# Side-chain replacements in a minibinder against a histidine phosphatase family protein

The target is a histidine phosphatase family protein from Actinomycetota.

Target sequence: MLILLRHGQTTANAQALLQGHIDLPLDNEGVAQAMRCGVHIRSQYPNARVVSSPLQRAQQTAAAISDEVEVDERFIELNYGDWDGVALREVDQQQWAQWRQDPHFRPPNGETLVELDVRVRPALEELFAESKERDIVVVSHVSPIKCAITWALGVGPEVTWRCHLDRASICRVSHGARGPSLSGMNETAHLL

Starting binder sequence: SESEEEEEILKNVVDQLEEMLENSSEEDREDSFLYLLEMMLFEGYDQSVIERFIEAFEKYIAEQ

Predicted complex (target, then binder):
């Protein structure tokens, strides 16, 4: 099983800021979410290999699961460039609309969705292949996990705008007869 | 608790909405709302916050 965990809450989430590479730690609620994820994942996947984005919020969330966390740079959040850490209302509306419509659009000094896809898909293919022998938990962010959803479904990037991922939510990709199967999306029962 | 934190999150996004709406023409207000809503959905805001955010916009329009 390949398990995709979105990191817990940070102060940027609470303050309505766009959060890319800004390296904020979990806030108190985020720590509580990570602890609940840790209890749940250790119960369901006791021997899982844990892989994390390099960002603090992901590594802190992963540390609640295992003492042995491997960092994989390919799972870092989208580089929002100049949009990073900016209040949602302050992002240029025309540029946001272009970005939504065109996966080749680059946020100023940032990364395109196509570039994110190019770095994340090889990592997913490697870990999914390994997940046949041992469960793997990847702790990452909204954009890389949505890339994993599009990859598992074999669909285009427009699906990114039609799915929702809560903080500290779980997606599950199993081995189906035709390759990856999205067997769970945005699971939050462990947070109650 | 979650209730207090949810209220803080809601206050912050509603404050941003109201500022955008006050700086928008009457014709553009729905587009400004939908823009901010889309960003909140992309960032994964809790469904309860999303529903209350929509209600805040509906109330704002009704009071104009």
């Amino acid at each position: 099983m390949l398990i995709l965990l979105r990191h817990g809450q940070t102060t940027a989430n609470a303050q309505a800021l766009l959060q890319g590479h800004i390296d904020l730690p979990l806030d108190n609620e985020g720590v509580a979410q990570a602890m609940r994820c840790g209890v749940h994942i250790r119960s369901q996947y006791p021997n899982a290999r844990v892989v994390s984005s390099p960002l603090q919020r992901a590594q802190q969330t992963a540390a609640a699961i295992s003492d042995e966390v491997e960092v994989d740079e390919r799972f870092i959040e989208l580089n929002y460039g100049d949009w990073d850490g900016v209040a949602l209302r302050e992002v240029d509306q025309q540029q946001w609309a272009q970005w939504r419509q065109d996966p080749h659009f680059r946020p100023p000094n940032g990364e395109t969705l196509v570039e994110l896809d190019v770095r994340v898909r090889p990592a997913l293919e490697e870990l999914f292949a390994e997940s046949k022998e041992r469960d793997i938990v990847v702790v990452s962010h909204v954009s890389p996990i949505k890339c994993a959803i599009t990859w598992a479904l074999g669909v285009g990037p427009e699906v990114t705008w039609r799915c929702h991922l809560d903080r500290a939510s779980i997606c599950r990709v199993s081995h189906g007869a035709r390759g990856p199967s999205l067997s769970g999306m945005n699971e939050t029962a462990h947070l109650l | 608790s979650e209730s207090e934190e949810e209220e803080e999150i809601l206050k912050n996004v509603v404050d941003q909405l109201e500022e955008m709406l006050e700086n928008s023409s009457e014709e553009d207000r729905e587009d400004s709302f939908l823009y901010l809503l889309e960003m909140m959905l992309f960032e994964g805001y809790d469904q309860s916050v999303i529903e209350r955010f929509i209600e805040a916009f509906e109330k704002y329009i009704a009071e104009q």

All structures and binding changes described here are computational predictions, not experimental observations.

## Met39Asp

The first mutant replaces Met39, in the binder's second helix, with aspartate. The methionine rests against Leu88, Val91 and Trp96 of the target. Against the starting design, which is the initial incumbent, the predicted advantage in binding lies with the incumbent. The mutant cannot be placed reliably on the target, but a short, charged side chain is probably ill suited to these nonpolar neighbours. Met39 stays.

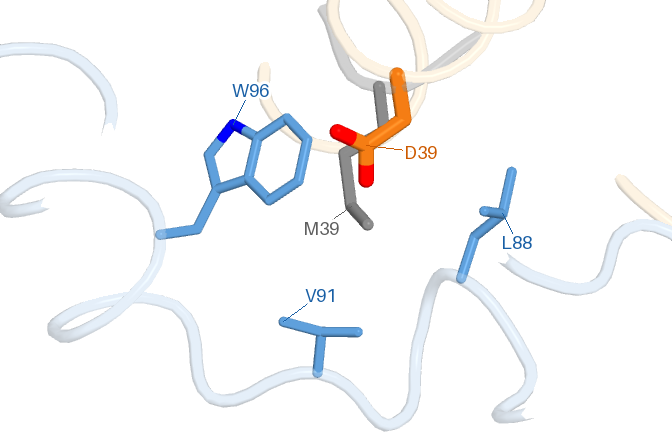
Met39Asp, laid onto the earlier design's pose beside target Leu88, Val91 and Trp96, with the old side chain gray, the new one orange and target residues blue. Here and below, any dashes link polar atoms that lie close in one sampled model; a bond that most other predictions lack is treated as absent in the text.

## Asp46Ser

Binder Asp46, in the loop after the second helix, forms a salt bridge with target Arg167 but also lies near the like charge of target Asp166. Once it becomes serine, the binder is predicted to grip more tightly than the incumbent. Ser46 has no salt bridge and only grazes Asp166, which suggests that relieving the repulsion is worth more than the lost ion pair. This mutant becomes the incumbent.

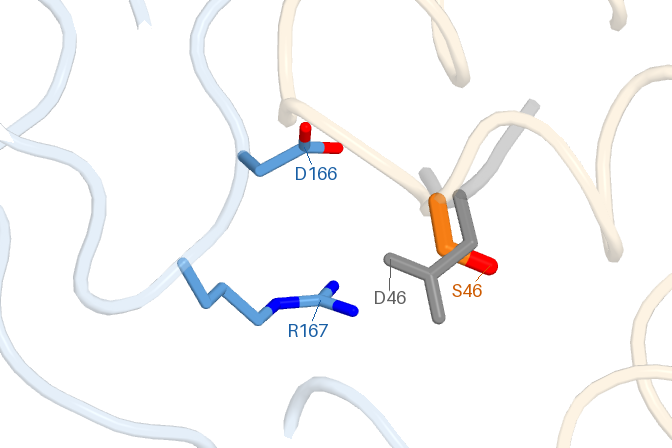
Asp46Ser beside target Asp166 and Arg167.

## Val13Tyr

Val13, in the binder's first helix, makes only marginal contact with target Ala16. With tyrosine in its place, predicted binding gets much worse. No dependable arrangement of the complex emerges. A side chain that touches little need not have room to grow, and the aromatic ring may simply not fit here. Valine is kept.

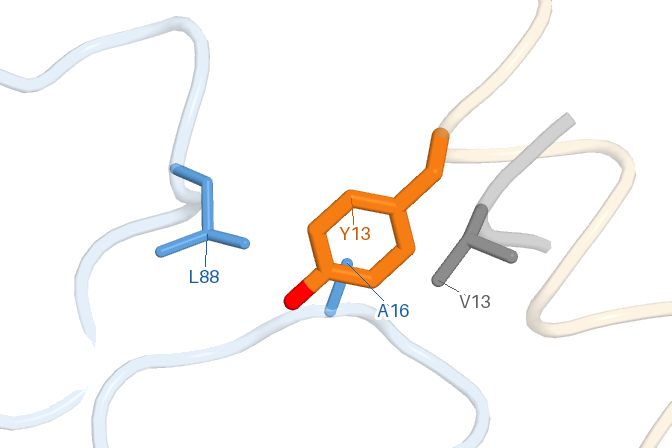
Val13Tyr with target Ala16 and Leu88.

## Asn12Tyr

This replacement puts tyrosine at binder position 12, in the first helix, where asparagine hydrogen-bonds to the backbone of target Ala14. The mutant is computed to bind less strongly than the incumbent. Tyr12 lies against target Gln15 and lacks the hydrogen bond. A plausible reading is that the large, rigid ring suits this stretch of the target poorly, and the replacement is dropped.

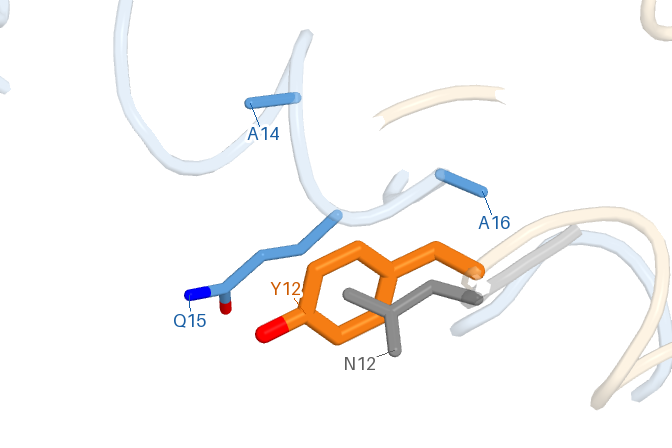
Asn12Tyr alongside target Ala14, Gln15 and Ala16.

## Tyr45Arg

Binder Tyr45, a loop residue that leans on target Leu88, is exchanged for arginine. The prediction places this mutant far below the incumbent, and its position on the target is uncertain. Arginine gives up the aromatic face that met the leucine and adds a positive charge in the vicinity of target Arg167; either could be responsible. Tyr45 remains.

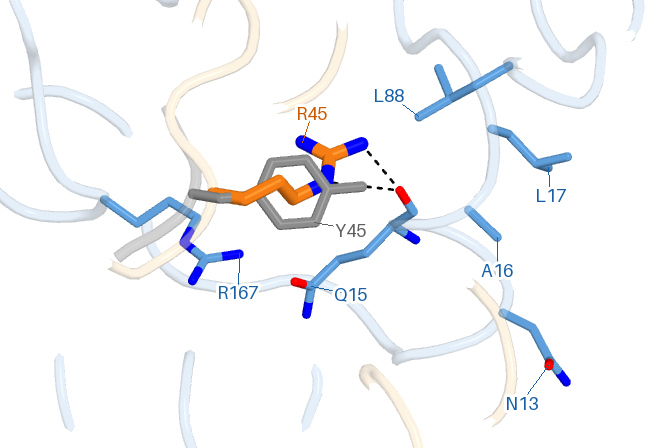
Tyr45Arg among target Asn13, Gln15, Ala16, Leu17, Leu88 and Arg167.

## Ile9Pro

Proline is substituted for Ile9, which contacts target Ala14 from the binder's first helix. Between mutant and incumbent, predicted binding is roughly a tie. Pro9 still meets Ala14, while binder Asn12 picks up target Gln15 and binder Phe42 picks up target Leu18 and Tyr80. Proline usually disrupts helices, so its tolerance may mean that binding depends little on the exact geometry here. The incumbent stands.

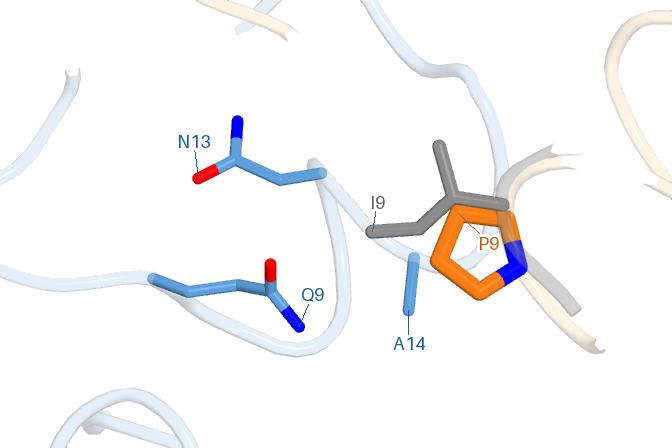
Ile9Pro near target Gln9, Asn13 and Ala14.

## Asn12Tyr/Phe42Met

Two binder residues change together. Asn12 hydrogen-bonds to the backbone of target Ala14, and Phe42, in the second helix, sits against target Trp96, Trp99, Thr160 and Trp161. Once both replacements are made, the expected grip is far looser than the incumbent's, and no trustworthy binding mode is found. Asn12Tyr alone costs less, so Phe42Met probably adds to the loss, perhaps because a flexible chain cannot stand in for a ring among three tryptophans. Phe42Met is not tested alone, and neither replacement is retained.

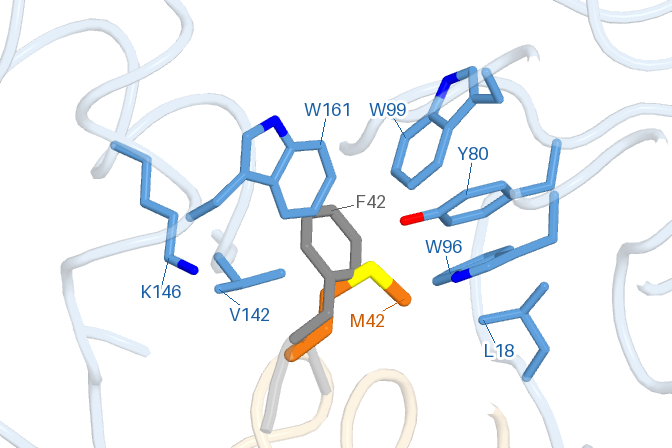
Phe42Met surrounded by target Leu18, Tyr80, Trp96, Trp99, Val142, Lys146 and Trp161.

## Val13Thr/Tyr35Phe

This mutant pairs threonine at binder position 13, where valine brushes target Ala16, with phenylalanine at position 35 in the second helix. Tyr35 hydrogen-bonds to the backbone of target Val91 and contacts target Gln93 and Trp96. With the pair in place, predicted binding gets better.

Thr13, similar in size to valine, still just reaches Ala16. Phe35 lacks the hydrogen bond but packs against Val91 as well as Gln93 and Trp96. Elsewhere, binder Glu5 bonds to the backbone of target Asn28, binder Ile9 meets target Asn13, and the backbone of binder Glu43 bonds to target Arg167. The site around position 35 may prefer a wholly nonpolar ring, but the two contributions cannot be separated. Both pass into the new incumbent.

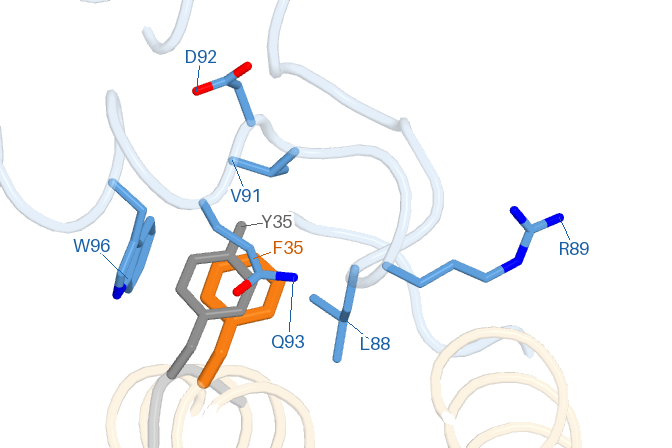
Tyr35Phe with target Leu88, Arg89, Val91, Asp92, Gln93 and Trp96.

## Asn12Leu

Leucine now replaces binder Asn12, the hydrogen-bond partner of the target's Ala14 backbone. The mutant is modelled as binding about as strongly as the incumbent. Leu12 settles against target Ala12, Asn13 and Ala16, and binder Glu8 and Ile9 also reach Ala12, while binder Glu5 loses its bonds to the target backbone. New packing seems to offset the lost hydrogen bonds, so tyrosine's poorer showing at position 12 more likely reflects its bulk or shape. Asn12 is kept.

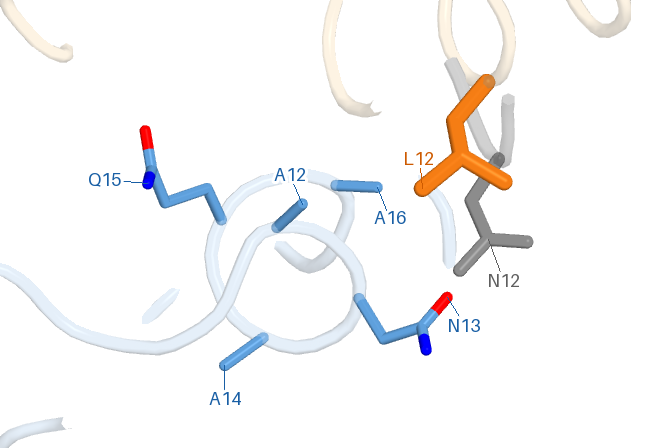
Asn12Leu beside target Ala12, Asn13, Ala14, Gln15 and Ala16.

## Glu38Asp

Glu38, in the binder's second helix, hydrogen-bonds to target Trp96 and lies along target Arg100, forming a salt bridge. Shortening it to aspartate places the mutant above the incumbent in predicted binding. Asp38 preserves these interactions and also touches target Trp161. In the binder's first helix, Glu5 exchanges its bonds to the target backbone for one to target Gln9, and Asn12 meets target Gln15. The shorter side chain may hold the same charge in place with less loss of flexibility. It is carried forward.

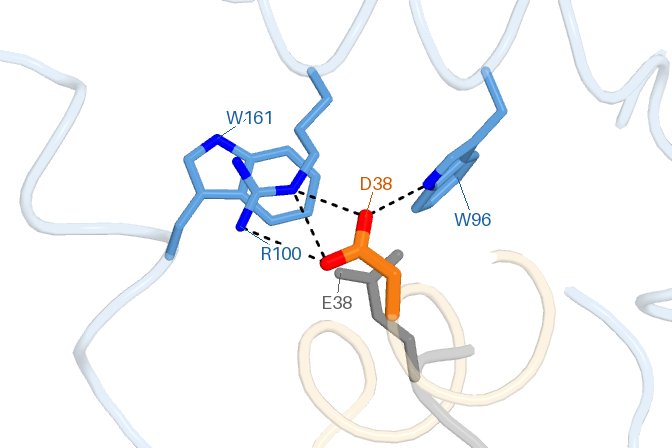
Glu38Asp with target Trp96, Arg100 and Trp161.

## Met39Trp

Tryptophan is introduced at binder position 39, where methionine in the incumbent contacts target Leu18, Leu88, Val91 and Trp96. In the predicted comparison, the advantage goes to the incumbent by a wide margin. The mutant has no well-defined placement. Nonpolar character alone is apparently insufficient: the rigid double ring is probably too large for a space that methionine can bend to fill. Met39 is retained.

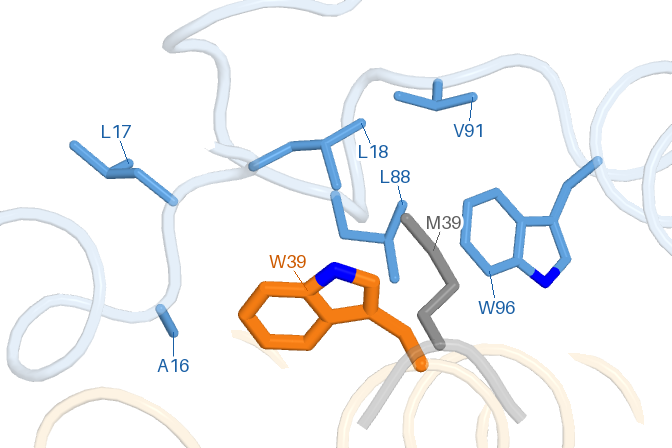
Met39Trp amid target Ala16, Leu17, Leu18, Leu88, Val91 and Trp96.

## Met39Gln

The same methionine, bordered by target Leu18, Leu88, Val91 and Trp96, is changed to glutamine. The binder is then expected to hold the target more loosely than the incumbent does. Gln39 hydrogen-bonds to the backbone of Leu88 and still contacts Leu88 and Trp96, but loses Leu18 and Val91; binder Phe35 gains target Arg89. Glutamine approximates methionine's length, yet one hydrogen bond seems not to repay placing an amide in a hydrophobic site. The replacement is set aside.

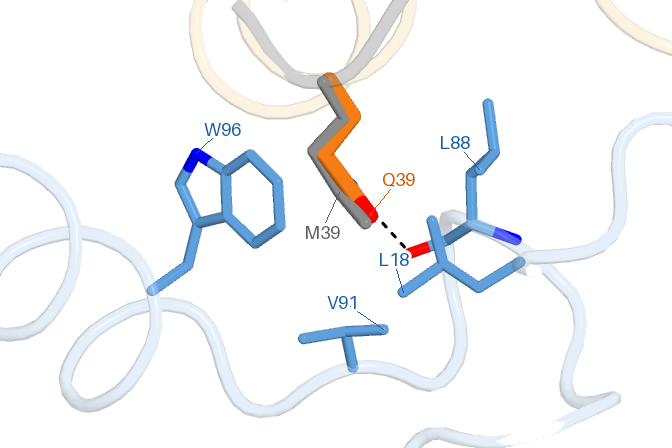
Met39Gln with target Leu18, Leu88, Val91 and Trp96.

## Glu5Arg

Glu5, early in the binder's first helix, hydrogen-bonds to target Gln9, rests on target Glu29 and lies close to the like charge of target Asp27. When arginine reverses its charge, predicted binding stays about where it was. Arg5 lies against Gln9 and Glu29 and forms a salt bridge with the latter, but the hydrogen bond disappears. That loss, or the cost of ordering a long side chain, may cancel the electrostatic gain. The incumbent is unchanged.

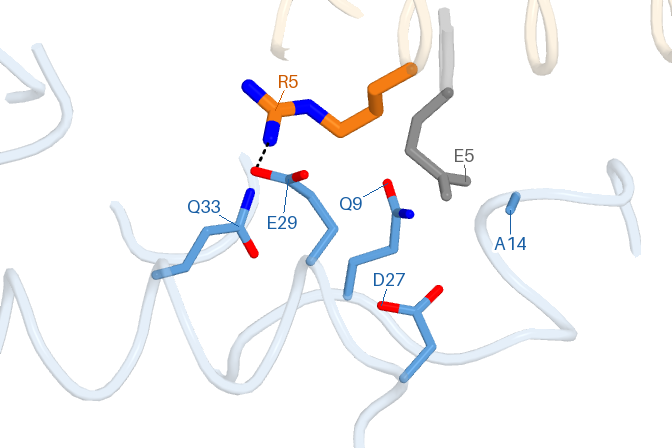
Glu5Arg near target Gln9, Ala14, Asp27, Glu29 and Gln33.

## Glu5Ser

Serine is next tried in place of binder Glu5, with its bond to target Gln9 and its acidic target neighbours Asp27 and Glu29. This mutant is predicted to bind more strongly than the incumbent. Ser5 keeps the hydrogen bond to Gln9 and the contact with Glu29, without the repulsion from Asp27. Taken with the arginine result, this suggests that a small, neutral hydrogen-bonding group serves better here than either charge. The mutant becomes the incumbent.

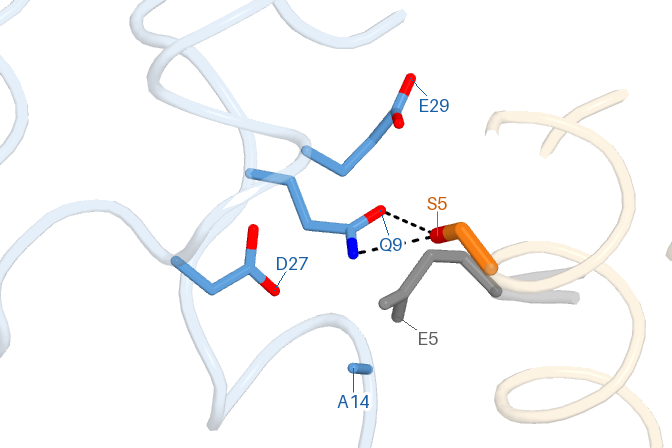
Glu5Ser near target Gln9, Ala14, Asp27 and Glu29.

## Met39His

Histidine replaces binder Met39, which in this incumbent lies against target Leu88, Val91 and Trp96. Its computed binding falls far below the incumbent's, and the mutant cannot be positioned with confidence. Histidine is both polar and rigid, so it plausibly combines the drawbacks of the other replacements at this site. Methionine stays.

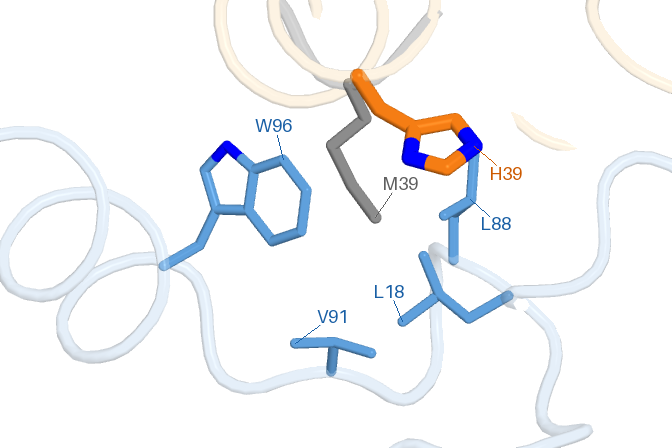
Met39His with target Leu18, Leu88, Val91 and Trp96.

## Glu51Arg

Glu51, in the binder's third helix, has no persistent contact with the target and is changed to arginine. Mutant and incumbent come out about even in predicted binding. Arg51 likewise stays clear of the target, and the only new contact is between binder Phe42 and target Thr160. The charge is probably too remote to matter, and the replacement is not adopted.

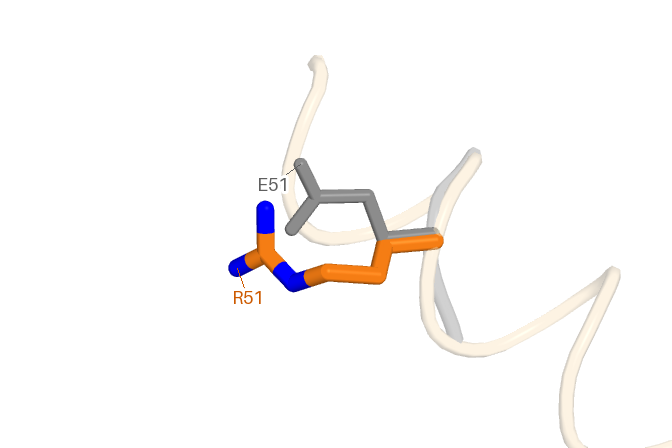
Glu51Arg, with no target residue close enough to be drawn.

## Gln16Glu

Binder Gln16, in the first helix, hydrogen-bonds to the backbones of target Ala16, Leu88 and Arg89, and contacts target Ala87 and Arg89. Once it becomes glutamate, the predicted grip is much looser than the incumbent's. Glu16 gains a salt bridge with Arg89 and keeps the bond to its backbone, but loses the other backbone bonds and the Ala87 contact; binder Asn12 also leaves target Gln15. An amide both donates and accepts hydrogen bonds, whereas a carboxylate only accepts, which likely explains why the network breaks. Gln16 is kept.

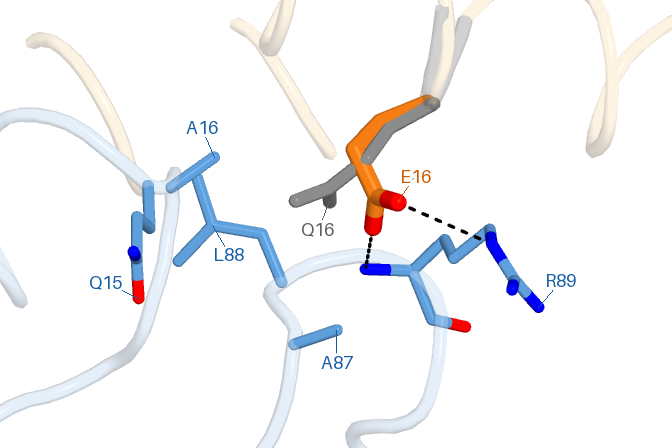
Gln16Glu beside target Gln15, Ala16, Ala87, Leu88 and Arg89.

## The resulting design

The best design carries Glu5Ser/Val13Thr/Tyr35Phe/Glu38Asp/Asp46Ser. It is predicted to bind far better than the starting design, with a confidently modelled interface.

Final binder sequence: SESESEEEILKNTVDQLEEMLENSSEEDREDSFLFLLDMMLFEGYSQSVIERFIEAFEKYIAEQ

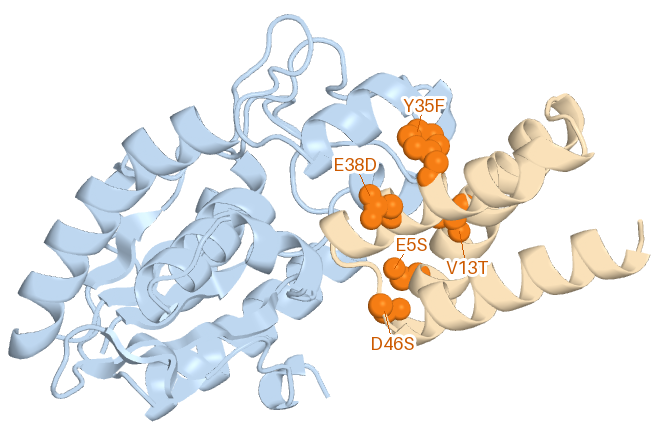
The whole final complex, with the target pale blue, the binder pale orange and the side chains that differ from the start as orange spheres.

## What the target wants from a binder

The predictions favor a nonpolar face on the binder's second helix, with Phe35, Leu36, Met39 and Phe42 covering target Leu88, Val91, Trp96, Trp99 and Trp161. Position 39 does best with flexible, hydrophobic methionine, and charged, polar or ring-bearing alternatives all fall short. Aromatic residues appear worth keeping at 42 and 45, although Tyr45 is not among the final interface contacts. Phe35 and Thr13 are supported only as a pair.

Among polar contacts, the models favor an amide at binder position 16 to engage the target backbone and a short acid at 38 to meet target Trp96 and Arg100. Binder Glu19 pairs with target Arg89, and binder Glu43 bonds to target Tyr80 and Arg6, though neither is varied. Small, neutral serine is preferred at 5 and 46, near the target's acidic residues, while positions 9 and 51 tolerate the replacements tried.

The predictions argue against bulky rings at binder positions 12 and 13, arginine at 45, and any trade of Gln16's backbone hydrogen bonds for a salt bridge.